The target is the phage gp6-like head-tail connector protein from Eubacteriales: MALKIITPPAVEPITLEEAKQHLRVTGSDDDIILLSMIRQAREFCEDFQNRKYITQTLEMVLDSFPNDNYISFKNCSPVQSVESVKYYDSGGREYIFDSSNYIVDTDSFVNRIVLGYCKLWPTIALQTANAVRVRFTAGFGDKPENVPETVKWAMVLHMRLLYDDYKPDERTKIEEARNSLLSMNRVIPV

The starting design is a 90-residue minibinder: SNKIFRRFYRLLDKLFNSSFFEELYKEFGGNEVVKDFSKEEFRNFMKALFVPFGVLMEEENPNGEALLLSEDEIKEKFKKFVKKFLKSLQ

Predicted complex (target, then binder):
């Protein structure tokens, strides 16, 4: 399974001005580095929690349909909606798996595409690899305010670890605090 | 500077191995955000929140004024921070 970003998030959970306040930076000399640190902090926290924070469009790429009656979104909760489910036959011809065949479960902690009553996955011969593509939107919402405060503080702590110098024991305590905050709503894919 | 952080870092283990932790658990342990935590999970979460609290104290006291706060004043300010933080998650 591979996950591709189709449309990246329009904003970050922490603005440049907020980052400057938390890092006690004045002026604009470090703006490029700070924007990179914001992105790094977001990516670290998203990977830690198996979540996406600001609304973005993604594509999940699978070799084939699963044996189960569902497809799980393991690394990208919360899922907002599914745009399409596409699949490719052995000749490379594209098909759409119509949305009438499934329910998008956005209510569970791990989101899923679940086959409807008496529905089956396609049984045609699929291309050897990357034969199934699910395009969907994920995130808590479009705005920084939609992202939980625990995540925002974990991002702040991560940025301080990147920007400031700490002694090893101080670094460990900050890392432990960051990880504890992130563990609160962490999605465990199994 | 790091002086405020170093004071808060030294206070972390002291406060959370003292009766202050029991005060926090009594006051906040029933909150909807944390009611299903074990006592040890609650302790670790409160310890984790003390670090952002220290960051805010640095930001709000650029001239080092937080170094002058008594331990009791720090405890009171932290309780207010926790209350506000838990509300933001509800």
């Amino acid at each position: 399974m591979a996950l591709k970003i189709i449309t990246p998030p329009a904003v970050e959970p922490i603005t440049l001005e907020e980052a400057k306040q938390h890092l006690r930076v004045t002026g604009s000399d470090d703006d490029i580095i700070l924007l990179s640190m914001i992105r790094q902090a977001r990516e670290f926290c998203e990977d830690f929690q198996n979540r996406k924070y600001i609304t973005q469009t993604l594509e999940m790429v699978l070799d084939s349909f699963p044996n189960d009656n569902y497809i799980s979104f393991k690394n990208c909760s919360p899922v907002q909606s599914v745009e399409s489910v596409k699949y490719y036959d052995s000749g490379g011809r594209e098909y759409i798996f119509d949305s009438s065949n499934y329910i998008v479960d956005t209510d569970s902690f791990v989101n899923r595409i679940v086959l409807g009553y008496c529905k089956l996955w396609p049984t045609i011969a699929l291309q050897t690899a990357n034969a199934v593509r699910v395009r969907f939107t994920a995130g808590f919402g479009d705005k920084p305010e939609n992202v939980p405060e625990t995540v925002k503080w974990a991002m702040v702590l991560h940025m301080r670890l990147l920007y400031d110098d700490y002694k090893p024991d101080e670094r460990t305590k900050i890392e432990e605090a960051r990880n504890s905050l992130l563990s609160m709503n962490r999605v465990i894919p199994v | 500077s790091n002086k405020i952080f170093r004071r808060f870092y030294r206070l972390l283990d002291k406060l959370f191995n003292s009766s202050f932790f029991e005060e926090l658990y009594k006051e906040f342990g029933g909150n909807e955000v944390v009611k299903d935590f074990s006592k040890e999970e609650f302790r670790n979460f409160m310890k984790a929140l003390f670090v952002p609290f220290g960051v805010l104290m640095e930001e709000e006291n650029p001239n080092g004024e937080a170094l002058l706060l008594s331990e009791d004043e720090i405890k009171e300010k932290f309780k207010k921070f926790v209350k506000k933080f838990l509300k933001s998650l509800q």

The site is largely helical. Target residues Trp153, Leu157, Ile174, Ala177, Leu181 and Met184 form a hydrophobic surface, bordered by polar and charged residues including Gln21, His22, Arg24, Arg160, Glu170 and Lys173. The binder lays its third helix across this surface, from Phe45 to Glu59. Its first helix meets the target between Tyr166 and Ile174, and its fourth brings Phe85 and Leu89 against target Thr150.

All structures and binding outcomes here are computed predictions, not experimental measurements. Each variant is compared with the parent sequence, meaning the best design up to that point.

The variant combining Tyr9His and Val55Tyr scores level with the parent sequence. In the first helix, His9 still touches target Lys173 but gives up the tyrosine's contacts with Asp169 and Glu170. In the third, Tyr55 exchanges target Trp153 for Leu157, stays against Arg160 and hydrogen-bonds to Tyr166. Gains and losses may cancel, and neither edit is kept.

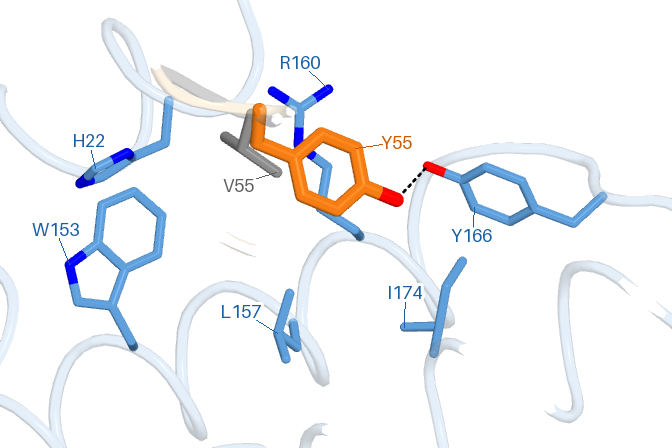
Val55Tyr, with the old side chain in gray, the new in orange, and target residues including Trp153, Leu157, Arg160 and Tyr166 in blue. In every panel, a dashed line is a polar contact in that particular model; only those that persist from model to model count as bonds in the text.

Glu58Leu is predicted to impair binding severely. Glu58, in the binder's third helix, forms a salt bridge with target Arg160, which leucine cannot do. The variant has no reliably modelled placement, so its contacts are unknown, but an acidic side chain plausibly suits this arginine-bearing edge better than a hydrophobic one.

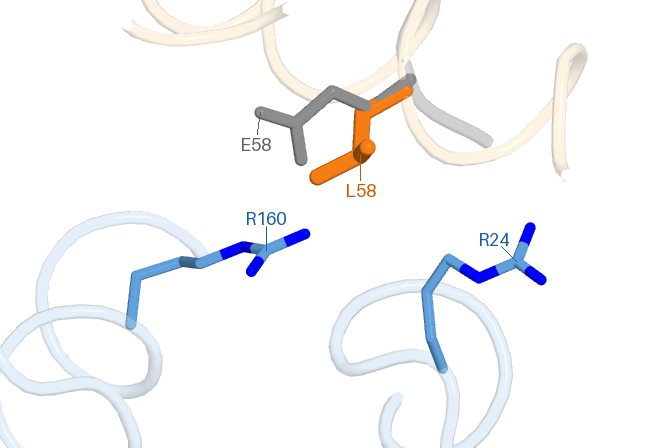
Glu58Leu with target Arg24 and Arg160.

Next along the helix, Glu59Gln gives a poorer predicted binder. Glutamine preserves the contact with target Gln21 and the hydrogen bond to His22, but no longer rests against that histidine. Since the two side chains are similar in size, the lost charge or the looser fit may be responsible. Glu59 stays.

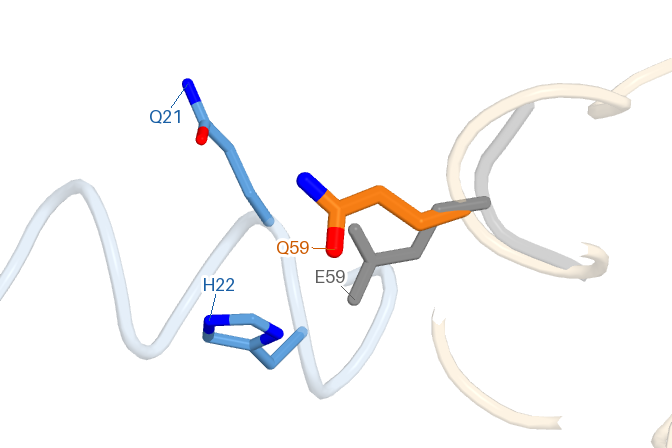
Glu59Gln beside target Gln21 and His22.

Together, Val33Phe and Pro52Phe leave predicted binding about the same. Binder loop position 33 loses a marginal contact with target Met184, while Phe52 retains the proline's partners, Trp153 and Leu157, and adds Leu181. Nearby, binder Val51 and Val55 shift partners, and Glu58 loses its salt bridge to target Arg160. The ring seems to rearrange the interface without net benefit, and the parent sequence stands.

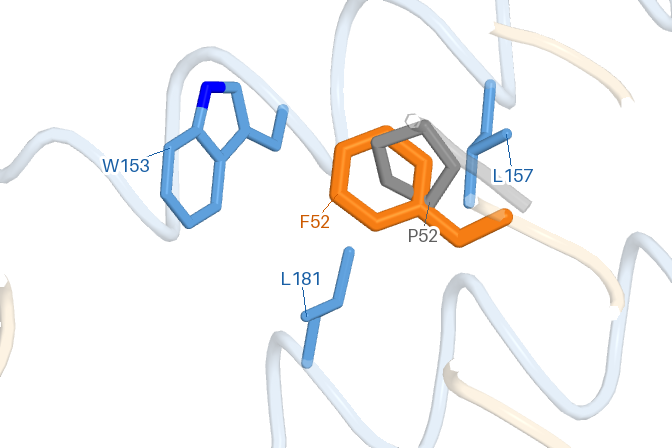
Pro52Phe among target Trp153, Leu157 and Leu181.

With Leu56Met and Ser88His, the design scores far below the parent sequence. Met56 lies more fully against target Trp153 than leucine does, and His88, like serine, only grazes target Glu149. Binder Glu58 and Phe81 gain contacts with target Arg24 and Trp153, respectively, while binder Pro52 loses Leu157. These shifts do not explain so large a drop, and neither edit can be blamed alone.

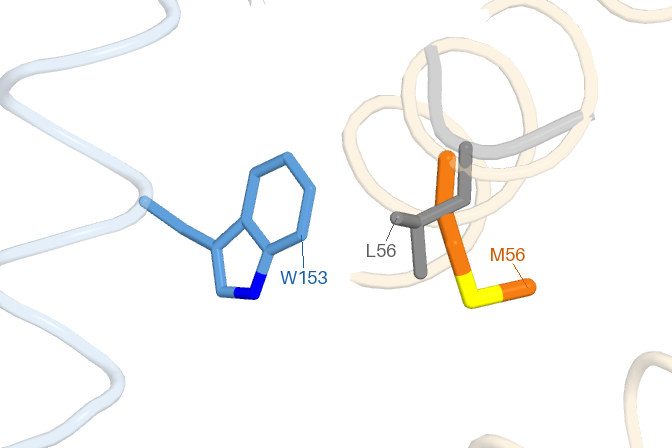
Leu56Met next to target Trp153.

Leu49Ala makes a much poorer predicted binder. Leu49, in the third helix, only brushes target Leu181, and alanine has no consistent contact with the target. Other positions respond, however: binder Pro52 loses target Leu157, and binder Phe85 trades Glu149 for Leu181. The leucine may support the packing of the binder's own helices, a role that alanine would be too small to fill.

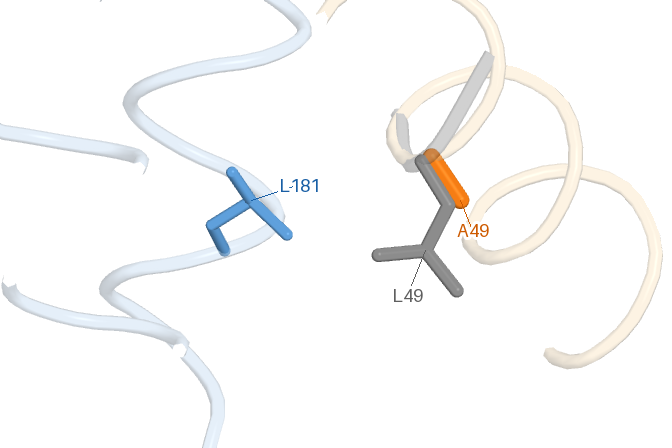
Leu49Ala near target Leu181.

Val33Ala has no appreciable effect on predicted binding and is not retained. Either side chain at this loop position makes only glancing contact with target Met184, and a new contact between binder Phe81 and target Trp153 brings no evident benefit. Position 33 appears peripheral.

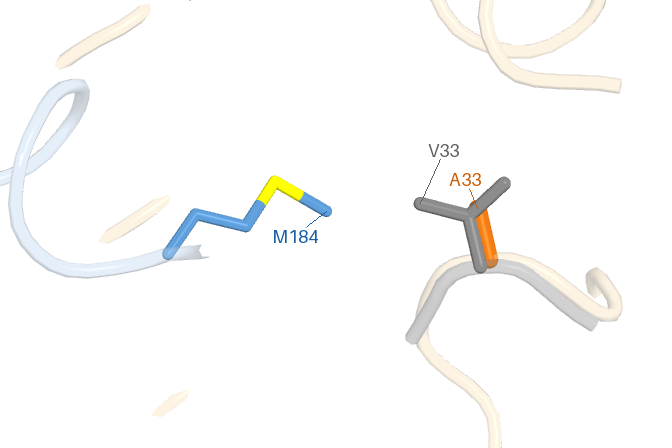
Val33Ala with target Met184.

Pairing Glu58Tyr with Leu89His is predicted to impair binding greatly. The first edit removes the acid that pairs with target Arg160, and the second puts a polar ring where leucine lies against target Thr150 and Met184. The resulting complex is too uncertain for its contacts to be read. Glu58Leu suggests that losing the acid could suffice, so the effect of Leu89His remains unresolved.

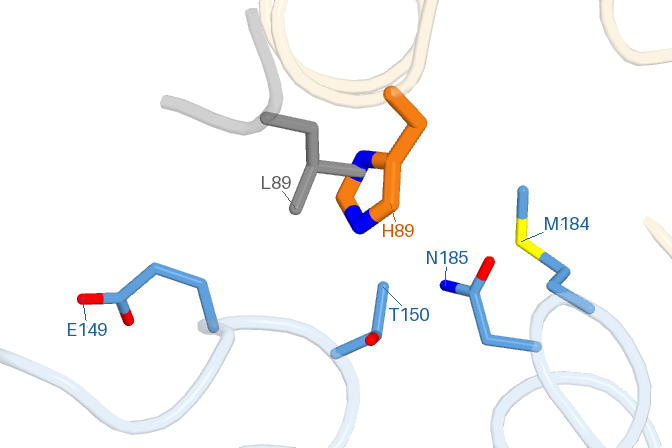
Leu89His with target Glu149, Thr150, Met184 and Asn185.

Pro52Val scores far above the parent sequence and is carried forward. Proline touches target Trp153 and Leu157, whereas valine touches only Trp153, so these contacts do not account for the gain. Proline lacks the backbone amide hydrogen that helices use for hydrogen bonding, and replacing it may steady the third helix. Yet the Phe52 variant also removes proline without benefit, which suggests that a compact side chain matters too, although that variant carries a second edit.

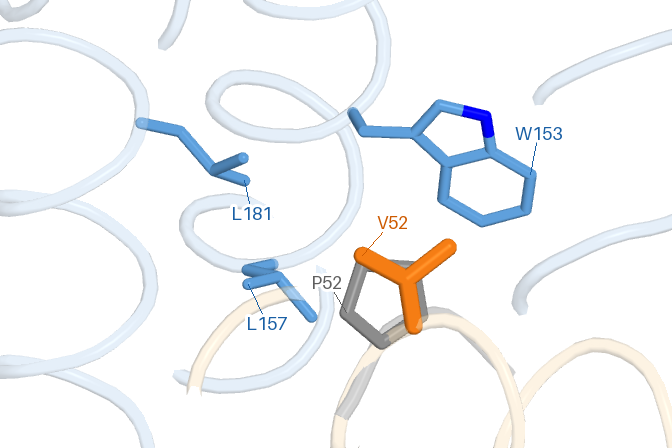
Pro52Val alongside target Trp153, Leu157 and Leu181.

On this new background, Ala48Trp yields a far poorer predicted binder. Alanine sits against target Ala177 and Leu181, whereas tryptophan meets Ala177 and Ser180. Binder Phe45 also loses Leu181, and binder Asp13 loses its salt bridge to target Lys173, though Asn2 and Val51 of the binder gain contacts. The helices probably approach too closely here to admit an indole ring without disturbing their fit.

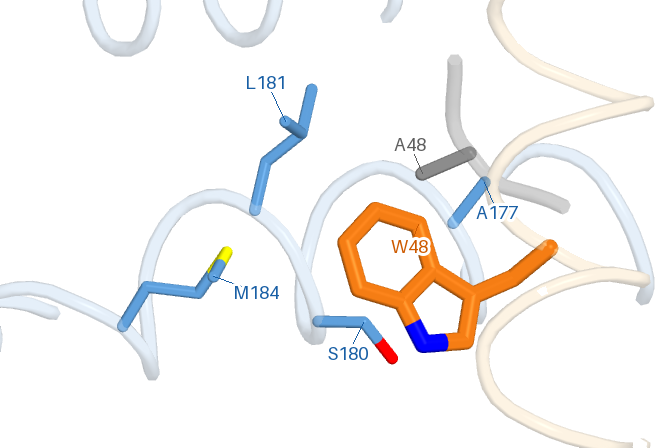
Ala48Trp with target Ala177, Ser180, Leu181 and Met184.

Tyr9Leu and Asn17Asp together are predicted to improve binding, and both join Val52 in the parent sequence. Leu9 gives up the tyrosine's hydrogen bonding to target Asp169 but keeps Glu170 and Lys173, reaches the hydrophobic Ile174, and forms a backbone hydrogen bond with Lys173. Target Arg160 gains a contact with binder Phe5 and loses its salt bridge to binder Glu58. Position 17 has no persistent target contact before or after. Better nonpolar packing by Leu9 is a reasonable explanation, but an indirect effect of Asp17 cannot be excluded.

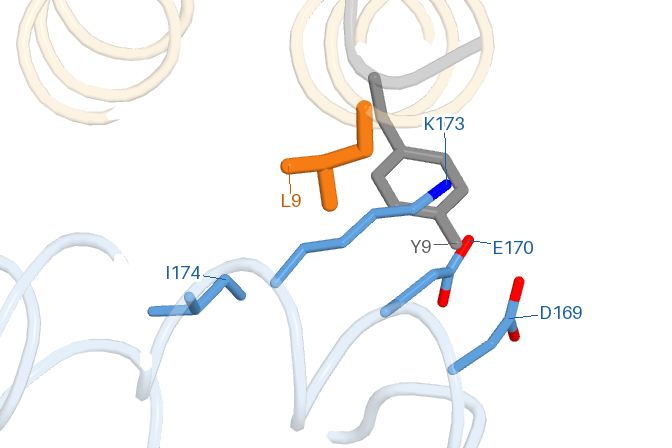
Tyr9Leu among target Asp169, Glu170, Lys173 and Ile174.

The variant carrying Ala48Glu and Leu89Lys scores far below this parent sequence. Glu48 keeps the alanine's contacts and hydrogen-bonds to target Ser180 and the Leu181 backbone, while Lys89 loses the leucine's contact with target Thr150. Binder Phe37 and Phe45 part from Met184 and Leu181, respectively, and binder Glu59 loses its hydrogen bond to Gln21. The new hydrogen bonds apparently cannot repay the cost of placing charge in hydrophobic surroundings, though either edit could dominate.

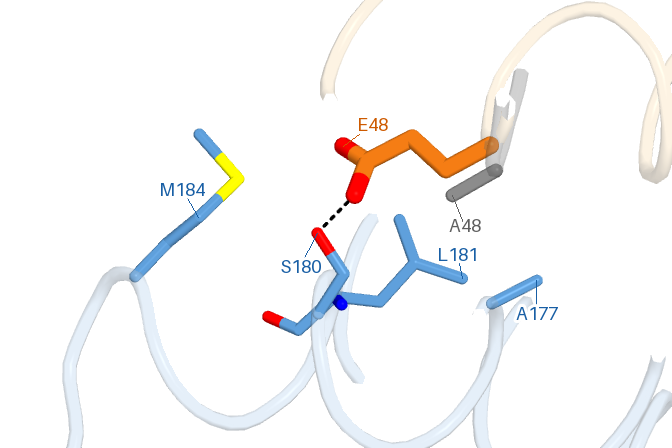
Ala48Glu with target Ala177, Ser180, Leu181 and Met184.

Asn2His scores on a par with the parent sequence and is not adopted. Near the binder's amino terminus, histidine maintains the asparagine's hydrogen bond to target Arg160 and adds packing and a hydrogen bond with Asp164. Polar contacts at an interface edge compete with water, which may be why the addition counts for little.

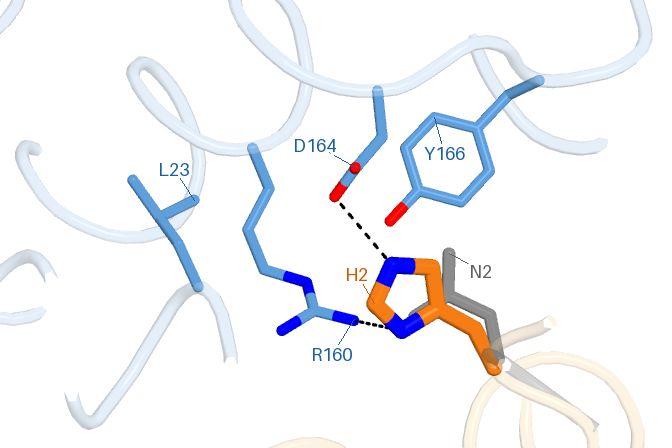
Asn2His near target Leu23, Arg160, Asp164 and Tyr166.

When Asn2His is combined with Glu65Pro, predicted binding is again essentially unchanged, and neither edit is kept. Here His2 engages target Asp164 in place of Arg160, while binder Glu58 switches its salt bridge from target Arg24 to Arg160. Loop position 65 makes no lasting contact with the target as either residue. The polar partners along this edge appear interchangeable.

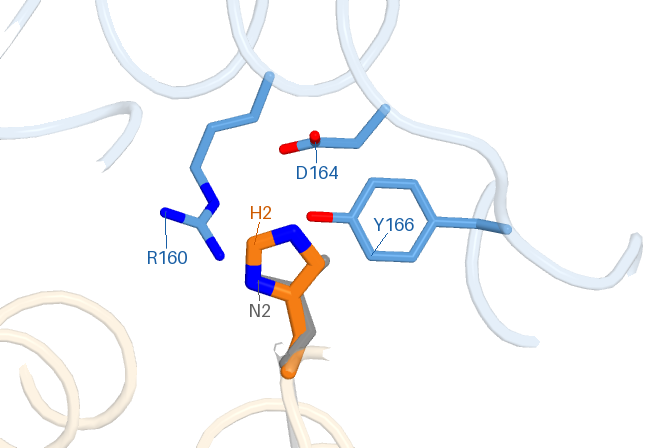
Asn2His with target Arg160, Asp164 and Tyr166.

Arg6Lys is neither a better nor a poorer predicted binder. In the first helix, arginine forms a salt bridge with target Glu170 but lies near the like charge of Lys167. Lysine has neither interaction and instead rests against target Tyr166 and Glu170. Losing an attraction may be offset by relieving a repulsion, and Arg6 remains.

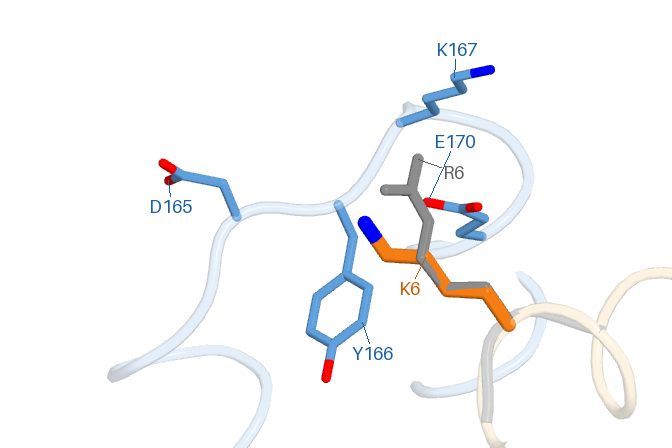
Arg6Lys beside target Asp165, Tyr166, Lys167 and Glu170.

The best design overall carries Tyr9Leu, Asn17Asp and Pro52Val. It is a far better predicted binder than the starting design, and its interface is modelled with confidence.

Its sequence is: SNKIFRRFLRLLDKLFDSSFFEELYKEFGGNEVVKDFSKEEFRNFMKALFVVFGVLMEEENPNGEALLLSEDEIKEKFKKFVKKFLKSLQ

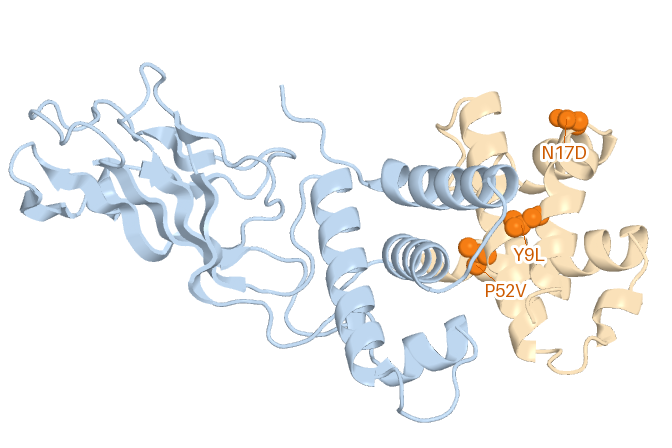
The final complex, with the target in pale blue, the binder in pale orange, and side chains that differ from the start as orange spheres.

The predictions favor a binder whose third helix presents compact hydrophobic side chains, Ala48, Val51, Val52 and Val55, to target Trp153, Leu157, Ala177 and Leu181. Valine in place of proline at position 52 is the clearest single gain. Larger nonpolar binder residues surround this core: Phe37 and Phe45 by target Met184, Leu56 and Phe85 on Trp153, Leu89 on Thr150, and Phe5 and Leu9 on Ile174, although Leu9 is tested only alongside Asp17. At the polar edge, they favor acids, with binder Glu58 within reach of target Arg24 or Arg160, and binder Glu59 against Gln21 and His22.

The changes to avoid are neutralizing either glutamate, placing a bulky residue at position 48 and trimming Leu49 to alanine. The pairs Ala48Glu with Leu89Lys and Leu56Met with Ser88His are also disfavored, without a clear division of blame. Binder positions 2, 6, 33 and 65 tolerate the edits tried, and added contacts alone are a poor guide to better predicted binding.